# Side-chain requirements for a nanobody against a Terrisporobacter DUF1540 protein

The site on this DUF1540 domain-containing protein from Terrisporobacter posed a problem of mixed chemistry. It consisted mostly of loops, in which acidic side chains lay among aromatic rings, an arginine and exposed backbone. A binder had to offset the cost of stripping water from these polar groups while also fitting the nonpolar surfaces between them.

Target sequence: MDTSLRCDATRCIHNNSNYCYAGRISIDGSLADDIDDTYCSTFKEKDYQQFTSSIYGENKLDPTTIQNIKCDAIKCSHNVNKYCTASKIKINSGNASCDMFVEK

Starting nanobody (VHH): QVQLQESGGGLVQAGGSLRLSCAASGTTLKNYRIGWYRQAPGKERELVAGIIGRYHAYYADSVKSRFTISRDNAKNTVYLQMNSLKPEDTAVYYCAAFPLSYDDEDYWGQGTQVTVSS

Backbone model:
């Protein structure tokens, strides 16, 4: 089991026990020069209907892995052609930001 | 103790502009999804605009292209720039902060009145 990707945004419909089951996620932040300017744009919260999204997202059986991240944070030292080369990633609970962002 | 305080409301003629501010104390707004909501007399509260992170913004169809939400993390403040105001924009405007985990709770401001006259 690949456990390299963790997520503390527990209100997300894809989160189960701090693992992501979206199958693929996107990290925004093409202008980001620190952690707080990155954001998981795949985040969806079922309980807030005014931010309307599918009540049931397509959750997969296996946890999402780092290889399934598309990362627009091109200033991050781990970013290679929008893929992440970090060995571990945590999406935080504050802003669904990538805690492993390091400006090159 | 988290507190949200709206400001910038007032009376404005149709076609005019206002900028609302939502200043936070007791927490750092960058850790929350921030929404502006409005409620006119006799109507349900509705989402006007929301922002997640620095750049991910959402807008109700009724205000799209006229309103812009933004944040200034150094001032711990979120703004709603309202242009081309119409009488139907008249309402009490609230800011709200929604955490991304169940470890924290939602917070709401007290509201600021916006009145758009013909």
């Amino acid at each position: 089991m690949d456990t390299s990707l963790r997520c503390d945004a527990t209100r997300c419909i894809h989160n189960n026990s701090n693992y992501c089951y979206a199958g693929r996620i996107s990290i925004d932040g093409s202008l980001a020069d620190d952690i707080d300017d990155t954001y998981c744009s795949t985040f969806k919260e079922k309980d807030y209907q005014q931010f309307t999204s599918s009540i049931y997202g397509e959750n997969k059986l296996d946890p999402t892995t780092i290889q399934n991240i598309k990362c627009d944070a091109i200033k991050c030292s781990h970013n290679v052609n929008k893929y992440c080369t970090a060995s571990k990633i945590k999406i935080n609970s504050g802003n669904a930001s990538c805690d492993m962002f390091v400006e090159k | 103790q988290v507190q949200l305080q709206e400001s910038g409301g007032g009376l404005v003629q149709a076609g005019g502009s206002l900028r609302l501010s939502c200043a936070a104390s007791g927490t750092t707004l960058k850790n929350y999804r921030i929404g502006w909501y409005r409620q006119a007399p006799g109507k349900e509260r509705e989402l006007v605009a929301g922002i997640i992170g620095r750049y991910h913004a959402y807008y109700a169809d009724s205000v799209k292209s006229r309103f812009t939400i933004s944040r200034d993390n150094a001032k711990n403040t979120v703004y709603l720039q309202m242009n081309s105001l119409k009488p139907e924009d008249t309402a009490v405007y609230y800011c709200a902060a929604f955490p991304l985990s169940y470890d924290d709770e939602d917070y709401w401001g007290q509201g600021t009145q916006v009145t758009v006259s013909s």

Residues were numbered sequentially along each chain, without an antibody numbering scheme. Every structure and every effect on binding described here was computed, and none was measured. Each step applied one or more substitutions to the best design so far.

## 1. Y55K

Binder Y55, in CDR2, only grazed target D37 in the starting complex. With lysine there, the design scored below the start and could not be placed on the target with confidence. A positive charge near an aspartate was evidently not enough, although the uncertain pose left the cause open.

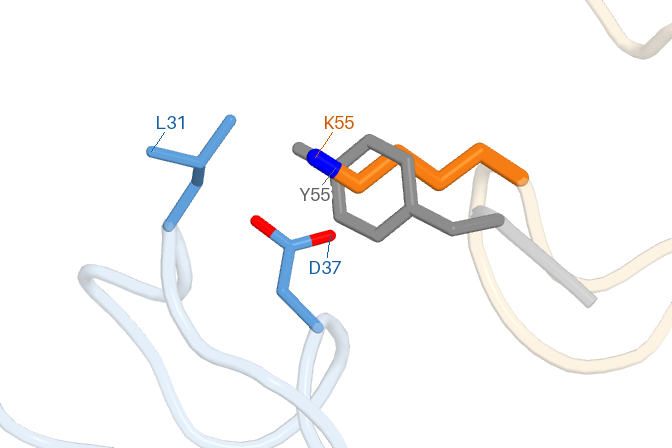
Close-up of Y55K with target L31 and D37, showing the old side chain in gray, the new one in orange and target residues in blue. Throughout, dashed lines are the polar contacts of just the one model drawn; only those that persist from model to model count as bonds in the text.

## 2. G53L + S101N

Both binder residues had hydrogen bonds involving backbone, G53 in CDR2 with target N95 and S101 in CDR3 with target R11. Predicted binding was weaker, and no reliable pose emerged. Larger side chains may have crowded these close approaches, but neither substitution was tested alone.

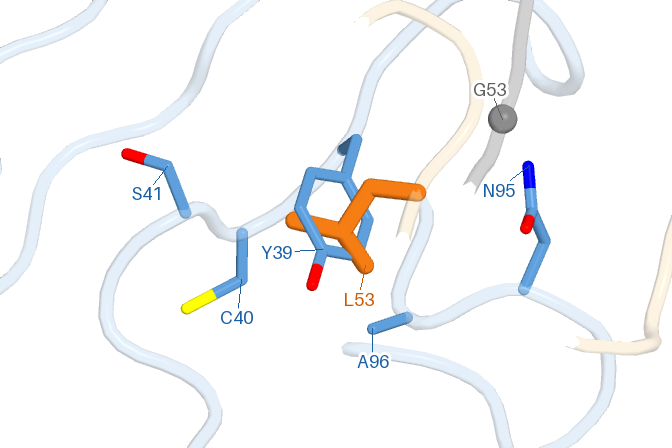
G53L near target Y39, S41, N95 and A96, with the variant laid onto the earlier pose.

## 3. N31Y + R33Y

In CDR1, binder N31 lay against target G94. Binder R33 formed a salt bridge with target E45 and rested on F43 and F51, though it was also near the positive R11. The double tyrosine variant scored below the start, with an uncertain binding mode. Loss of the salt bridge was one possible cause, which could not be separated from the added bulk at position 31.

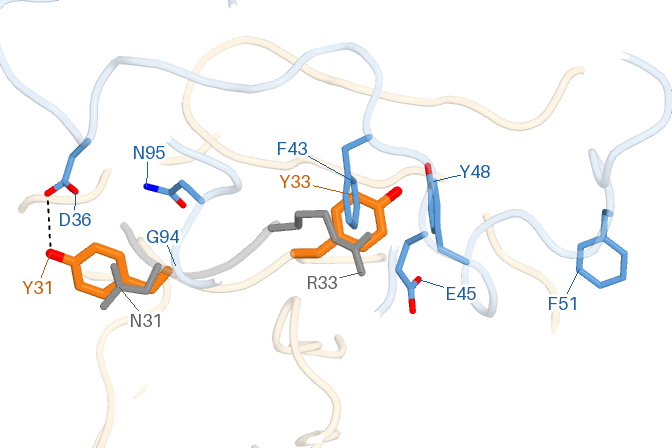
N31Y + R33Y with target residues including F43, E45, F51 and G94.

## 4. R33Q

This step changed only binder R33, the partner of target E45, F43 and F51, to a neutral amide. Predicted binding weakened, and the complex had no dependable pose. Glutamine can donate hydrogen bonds but cannot form a salt bridge, so any relief from repulsion by target R11 apparently failed to cover the loss.

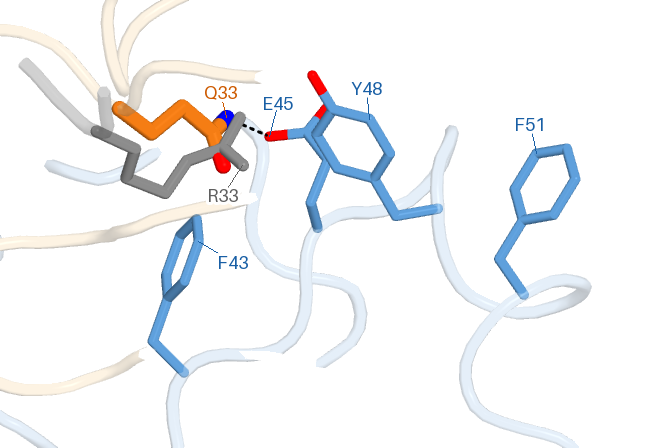
R33Q beside target F43, E45, Y48 and F51.

## 5. R33N

Asparagine, a shorter amide, replaced the same binder arginine and its contacts with target E45 and the phenylalanines. This variant also scored below the start and lacked a trustworthy pose. The three replacements tried at position 33 suggested a need for arginine's charge, its reach or both. The starting design remained the best so far.

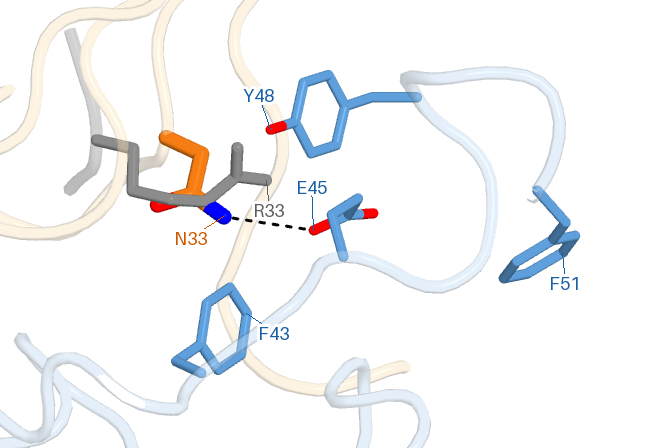
R33N beside target F43, E45, Y48 and F51.

## 6. Y102N

Binder Y102, in CDR3, lay against target T10 and R11 and hydrogen-bonded to T10 through its backbone. Predicted binding was essentially unchanged with asparagine. N102 kept that bond and added another to the T10 backbone, but no longer packed against R11. Elsewhere, binder R54 gained a salt bridge with target D34. The aromatic ring therefore seemed dispensable, though the substitution was not retained.

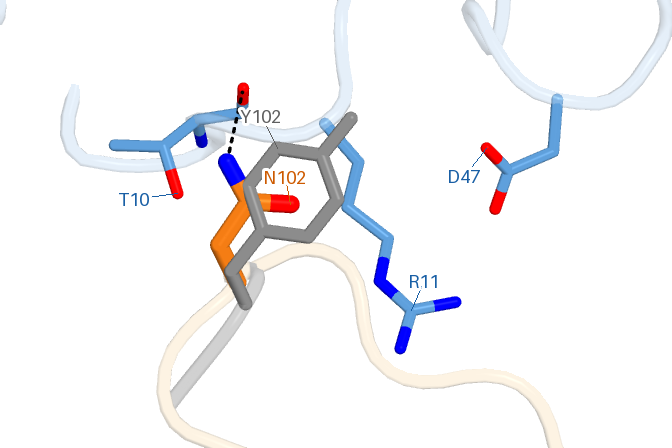
Y102N with target T10, R11 and D47.

## 7. F98R

Binder F98, in CDR3, made only marginal contact with target F51. The arginine variant scored above the start and became the best design so far.

R98 itself sat near target R11, a like-charge pairing that did not explain the gain. The surrounding contacts shifted, however. Hydrogen bonds formed from binder K30 to target N95, from the L100 backbone to that of target S93, and from S101 to target T10. Binder N31 left target G94, while P99 lost its packing and S101 its bond with target R11. The benefit may have come from this reseating of the loops.

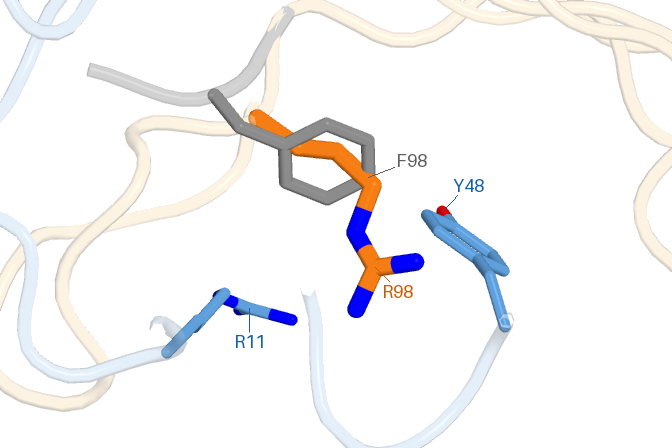
F98R with target R11 and Y48, the earlier binder laid onto the new pose.

## 8. L100A + Y102R

Binder L100 packed against target A9, F43 and S93 through A96, and paired its backbone with those of T10, R11 and S93. Binder Y102 still lay on target T10 and R11. Predicted binding was stronger, and both substitutions were carried forward.

A100 kept the packing on target A9, F43 and A96 and extended its backbone bonding to G94. R102 retained the backbone bond to target T10 and contact with R11. Binder R33 gained contacts with target F43 and N95, and R54 a salt bridge with target D33, while G53 lost its bond to N95. A smaller residue at 100 plausibly let the backbones approach more closely, but the two contributions were not isolated.

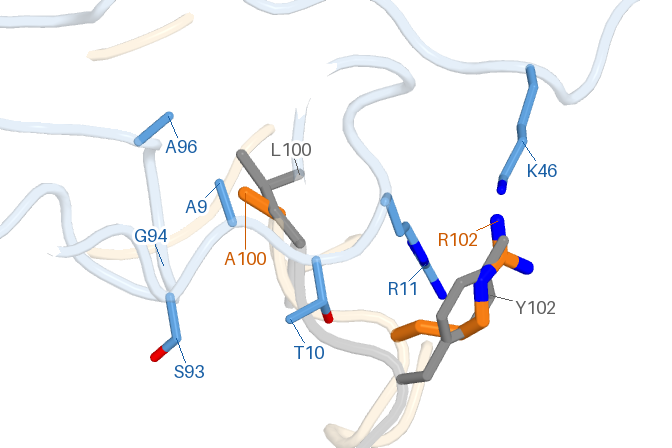
L100A + Y102R with target residues including A9, T10, R11, S93, G94 and A96.

## 9. H56D

Binder H56, in CDR2, both packed against target Y39 and hydrogen-bonded to it. Aspartate scored below the best design so far. D56 kept the packing but lost the hydrogen bond and brought a negative charge close to target D28. The salt bridge from binder R33 to target E45 also disappeared. Repulsion between the two aspartates was a likely contributor.

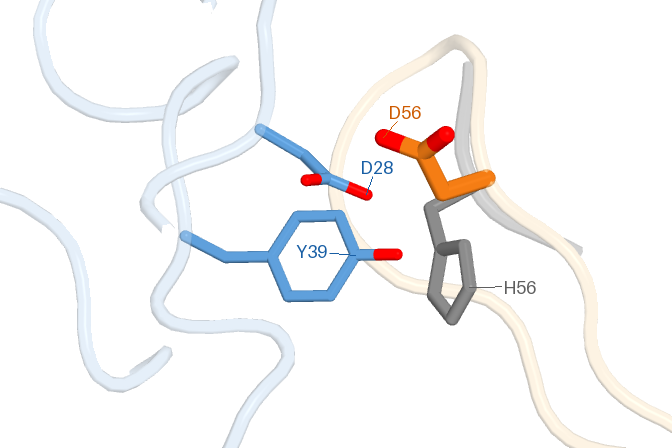
H56D with target D28 and Y39.

## 10. Y32I

Binder Y32, in CDR1, engaged target N95 through a backbone hydrogen bond. Isoleucine gave stronger predicted binding and was adopted. I32 made the same bond, and neighbouring binder R33 gained a backbone-to-backbone bond with target G94. Because the new side chain added no contact of its own, the effect was probably indirect, perhaps reflecting the preference of β-branched residues for an extended backbone.

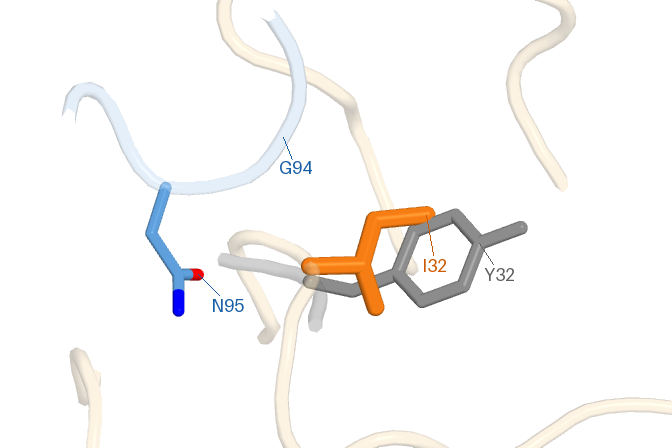
Y32I with target G94 and N95.

## 11. Y55I

By this stage, binder Y55 rested against both target L31 and D37. Replacing it with isoleucine weakened predicted binding. I55 held no consistent contact with the target, and the bonds from binder K30 to target D36 and from binder R33 to target G94 were lost. Hydrophobicity alone seemed insufficient without the reach of the ring.

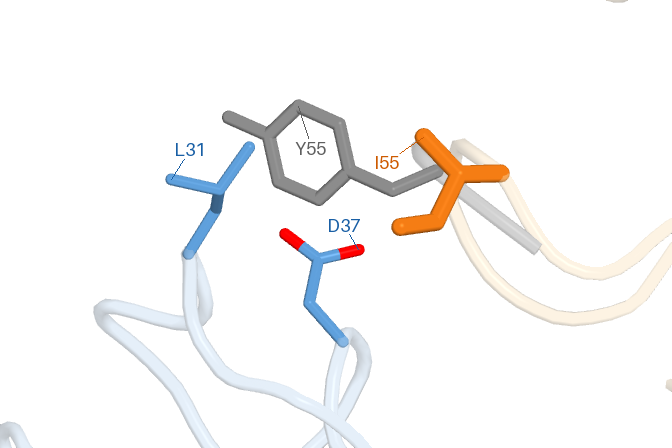
Y55I with target L31 and D37.

## 12. Y55H

Histidine put a smaller ring in place of the binder tyrosine that spanned target L31 and D37. The variant scored below the best design so far. H55 reached L31 but not D37, and binder R33 again lost its backbone bond with target G94. Ring size therefore appeared to matter as well as aromatic character.

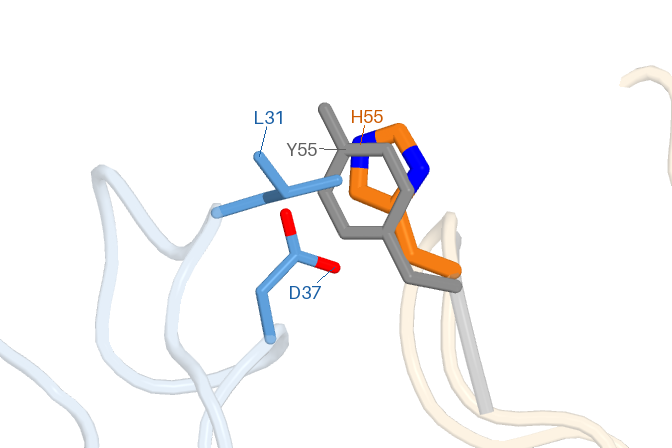
Y55H with target L31 and D37.

## 13. R54K + Y55D

Binder R54 formed salt bridges with target D33 and D37, and also held D37 by packing and a backbone bond. Next to it, Y55 covered target L31 and D37. Together the substitutions gave weaker predicted binding.

K54 preserved both salt bridges and reached target L31, whereas D55 had no stable partner. Binder K30 switched its salt bridge from target D36 to D37, and the bond from binder R33 to target G94 was lost. Losing the tyrosine could account for the result, so the effect of lysine at 54 remained unresolved.

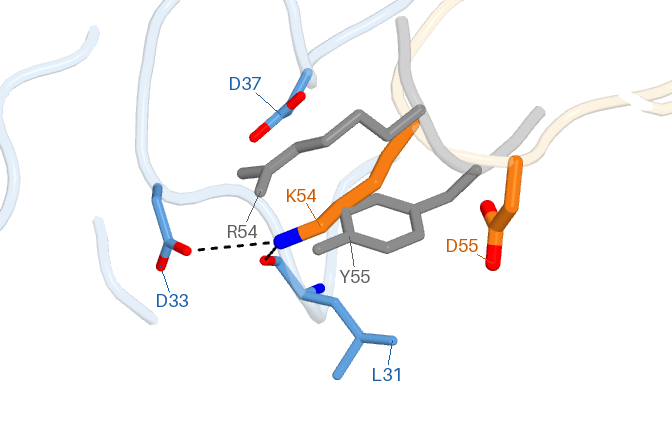
R54K + Y55D with target L31, D33 and D37.

## 14. K30N + G53D

Binder K30, in CDR1, formed salt bridges with target D34 and D36 and a backbone bond with N95. Binder G53 skirted target D36, D37 and N95. This pair scored far below the best design so far.

N30 only brushed target D36, and D53 lay loosely by D37 and Y39. Binder I32 and R33 lost their bonds to target N95, while I52 traded its packing there for a backbone bond. Removing a positive charge and adding a negative one beside an aspartate cluster probably caused the drop, in unknown proportions.

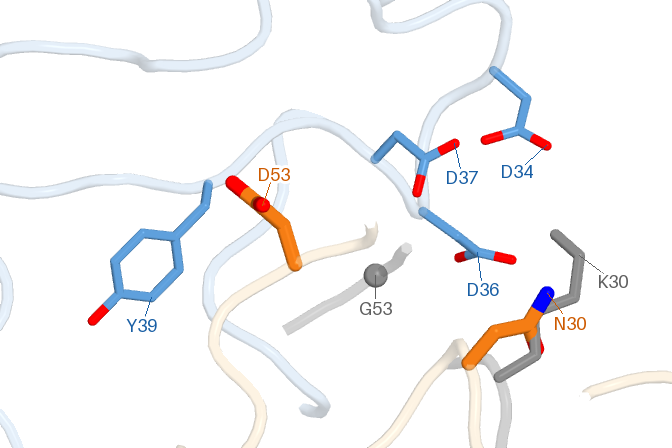
K30N + G53D with target D34, D36, D37 and Y39.

## 15. I52H + Y58D

In CDR2, binder I52 packed against target Y39 and N95, while Y58 had no persistent contact. Predicted binding strengthened, and this variant became the best design so far.

H52 stayed on target Y39, which D58 touched lightly. Binder H56 gained a hydrogen bond to target D28, but K30, I32 and R33 all lost backbone bonds to target N95. A better fit of CDR2 around Y39 and D28 may have outweighed those losses. The contacts gave only a partial explanation, and neither substitution could be credited alone.

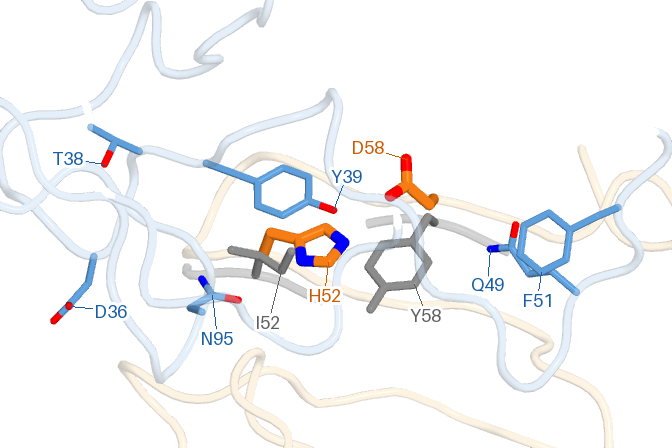
I52H + Y58D with target residues including T38, Y39, F51 and N95.

## 16. P99Q

Binder P99, in CDR3, made a backbone hydrogen bond to target R11. With glutamine, predicted binding was much weaker. Q99 kept that bond and added packing on target G94, yet binder R33 lost its backbone bond to G94. Binder K30 lost its salt bridge with target D36 and regained a bond to N95. Proline's rigidity may have held CDR3 in shape, or glutamine may have intruded where CDR1 met the target.

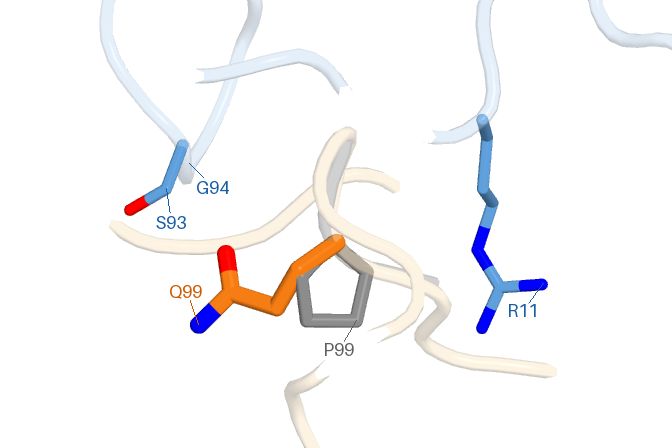
P99Q with target R11, S93 and G94.

## 17. Y55R

Arginine offered a long, positive replacement for binder Y55, which still lay on target L31 and D37. The design scored far below the best so far. R55 found no lasting partner, and binder K30 lost its salt bridges with target D34 and D36. New contacts from binder Y37 to target E45 and from binder R98 to target R11 suggested a shifted pose. As with lysine, positive charge apparently could not stand in for the tyrosine ring.

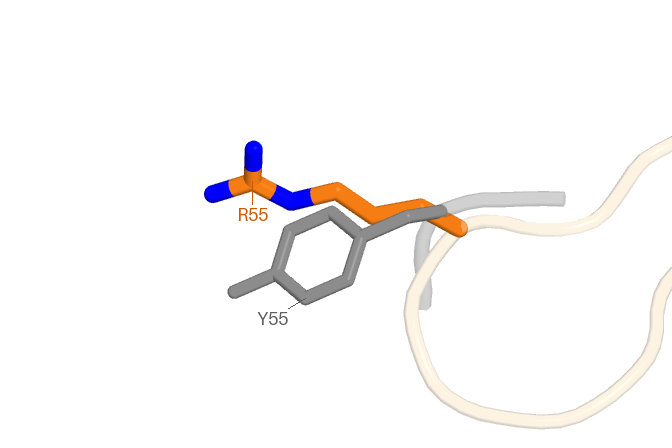
Y55R, with the earlier binder laid onto the new pose and no target residue near enough to be drawn.

## 18. R54H

Histidine replaced binder R54, which bridged target D33 and D37. Predicted binding became much weaker. H54 made only slight contact with D37 and formed neither salt bridge. Binder K30 also lost its salt bridge with target D36, and binder R33 its contacts with target G94 and N95. Being shorter and mostly uncharged at neutral pH, histidine was probably unable to hold the two carboxylates.

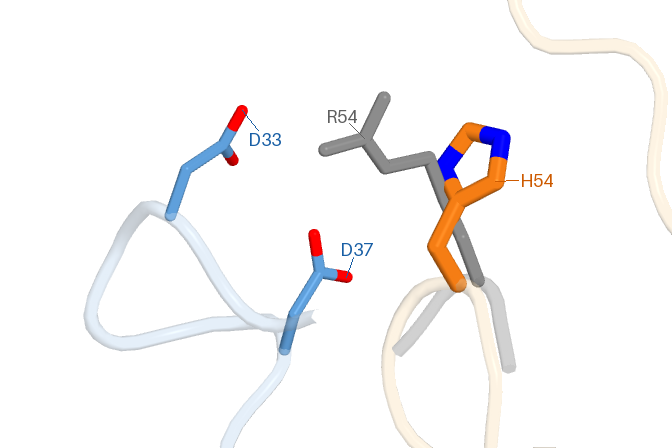
R54H with target D33 and D37.

## Final design and requirements of the site

The best design overall came from step 15 and carried Y32I + I52H + Y58D + F98R + L100A + Y102R. It scored far above the start, with a confidently predicted interface.

Final nanobody: QVQLQESGGGLVQAGGSLRLSCAASGTTLKNIRIGWYRQAPGKERELVAGIHGRYHADYADSVKSRFTISRDNAKNTVYLQMNSLKPEDTAVYYCAARPASRDDEDYWGQGTQVTVSS

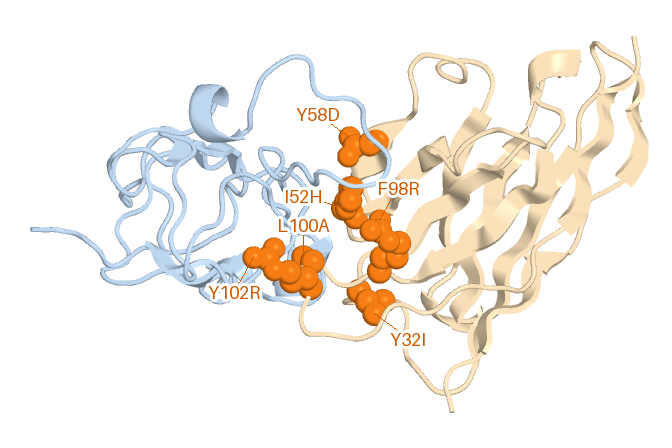
The whole final complex, with the target in pale blue, the binder in pale orange and side chains that differ from the start as orange spheres.

The predictions favored long, positive side chains facing the target's acids. Binder K30 paired with target D34 and D36, binder R54 with target D33 and D37, and binder R33 with target E45. In the final complex, binder R98 also reached target E45 and joined framework residues Y37 and R45 against target Y48. Binder D106 supplied the opposite charge for target R11.

CDR2 was best served by rings, with tyrosine at 55 on target L31 and D37, and histidines at 52 and 56 on target Y39. In CDR3, the favored arrangement was proline at 99 and a small alanine at 100, whose backbone bonded to target T10, R11, S93 and G94. Position 102 accepted varied side chains while keeping its backbone bond to target T10, and isoleucine was preferred to tyrosine at 32.

The predictions argued against neutral replacements for the binder's positive residues at 30, 33 and 54, and against an acid at 56 beside target D28. They also disfavored giving up P99 or Y55, and both variants that filled the space at G53 scored lower, although each carried a second substitution.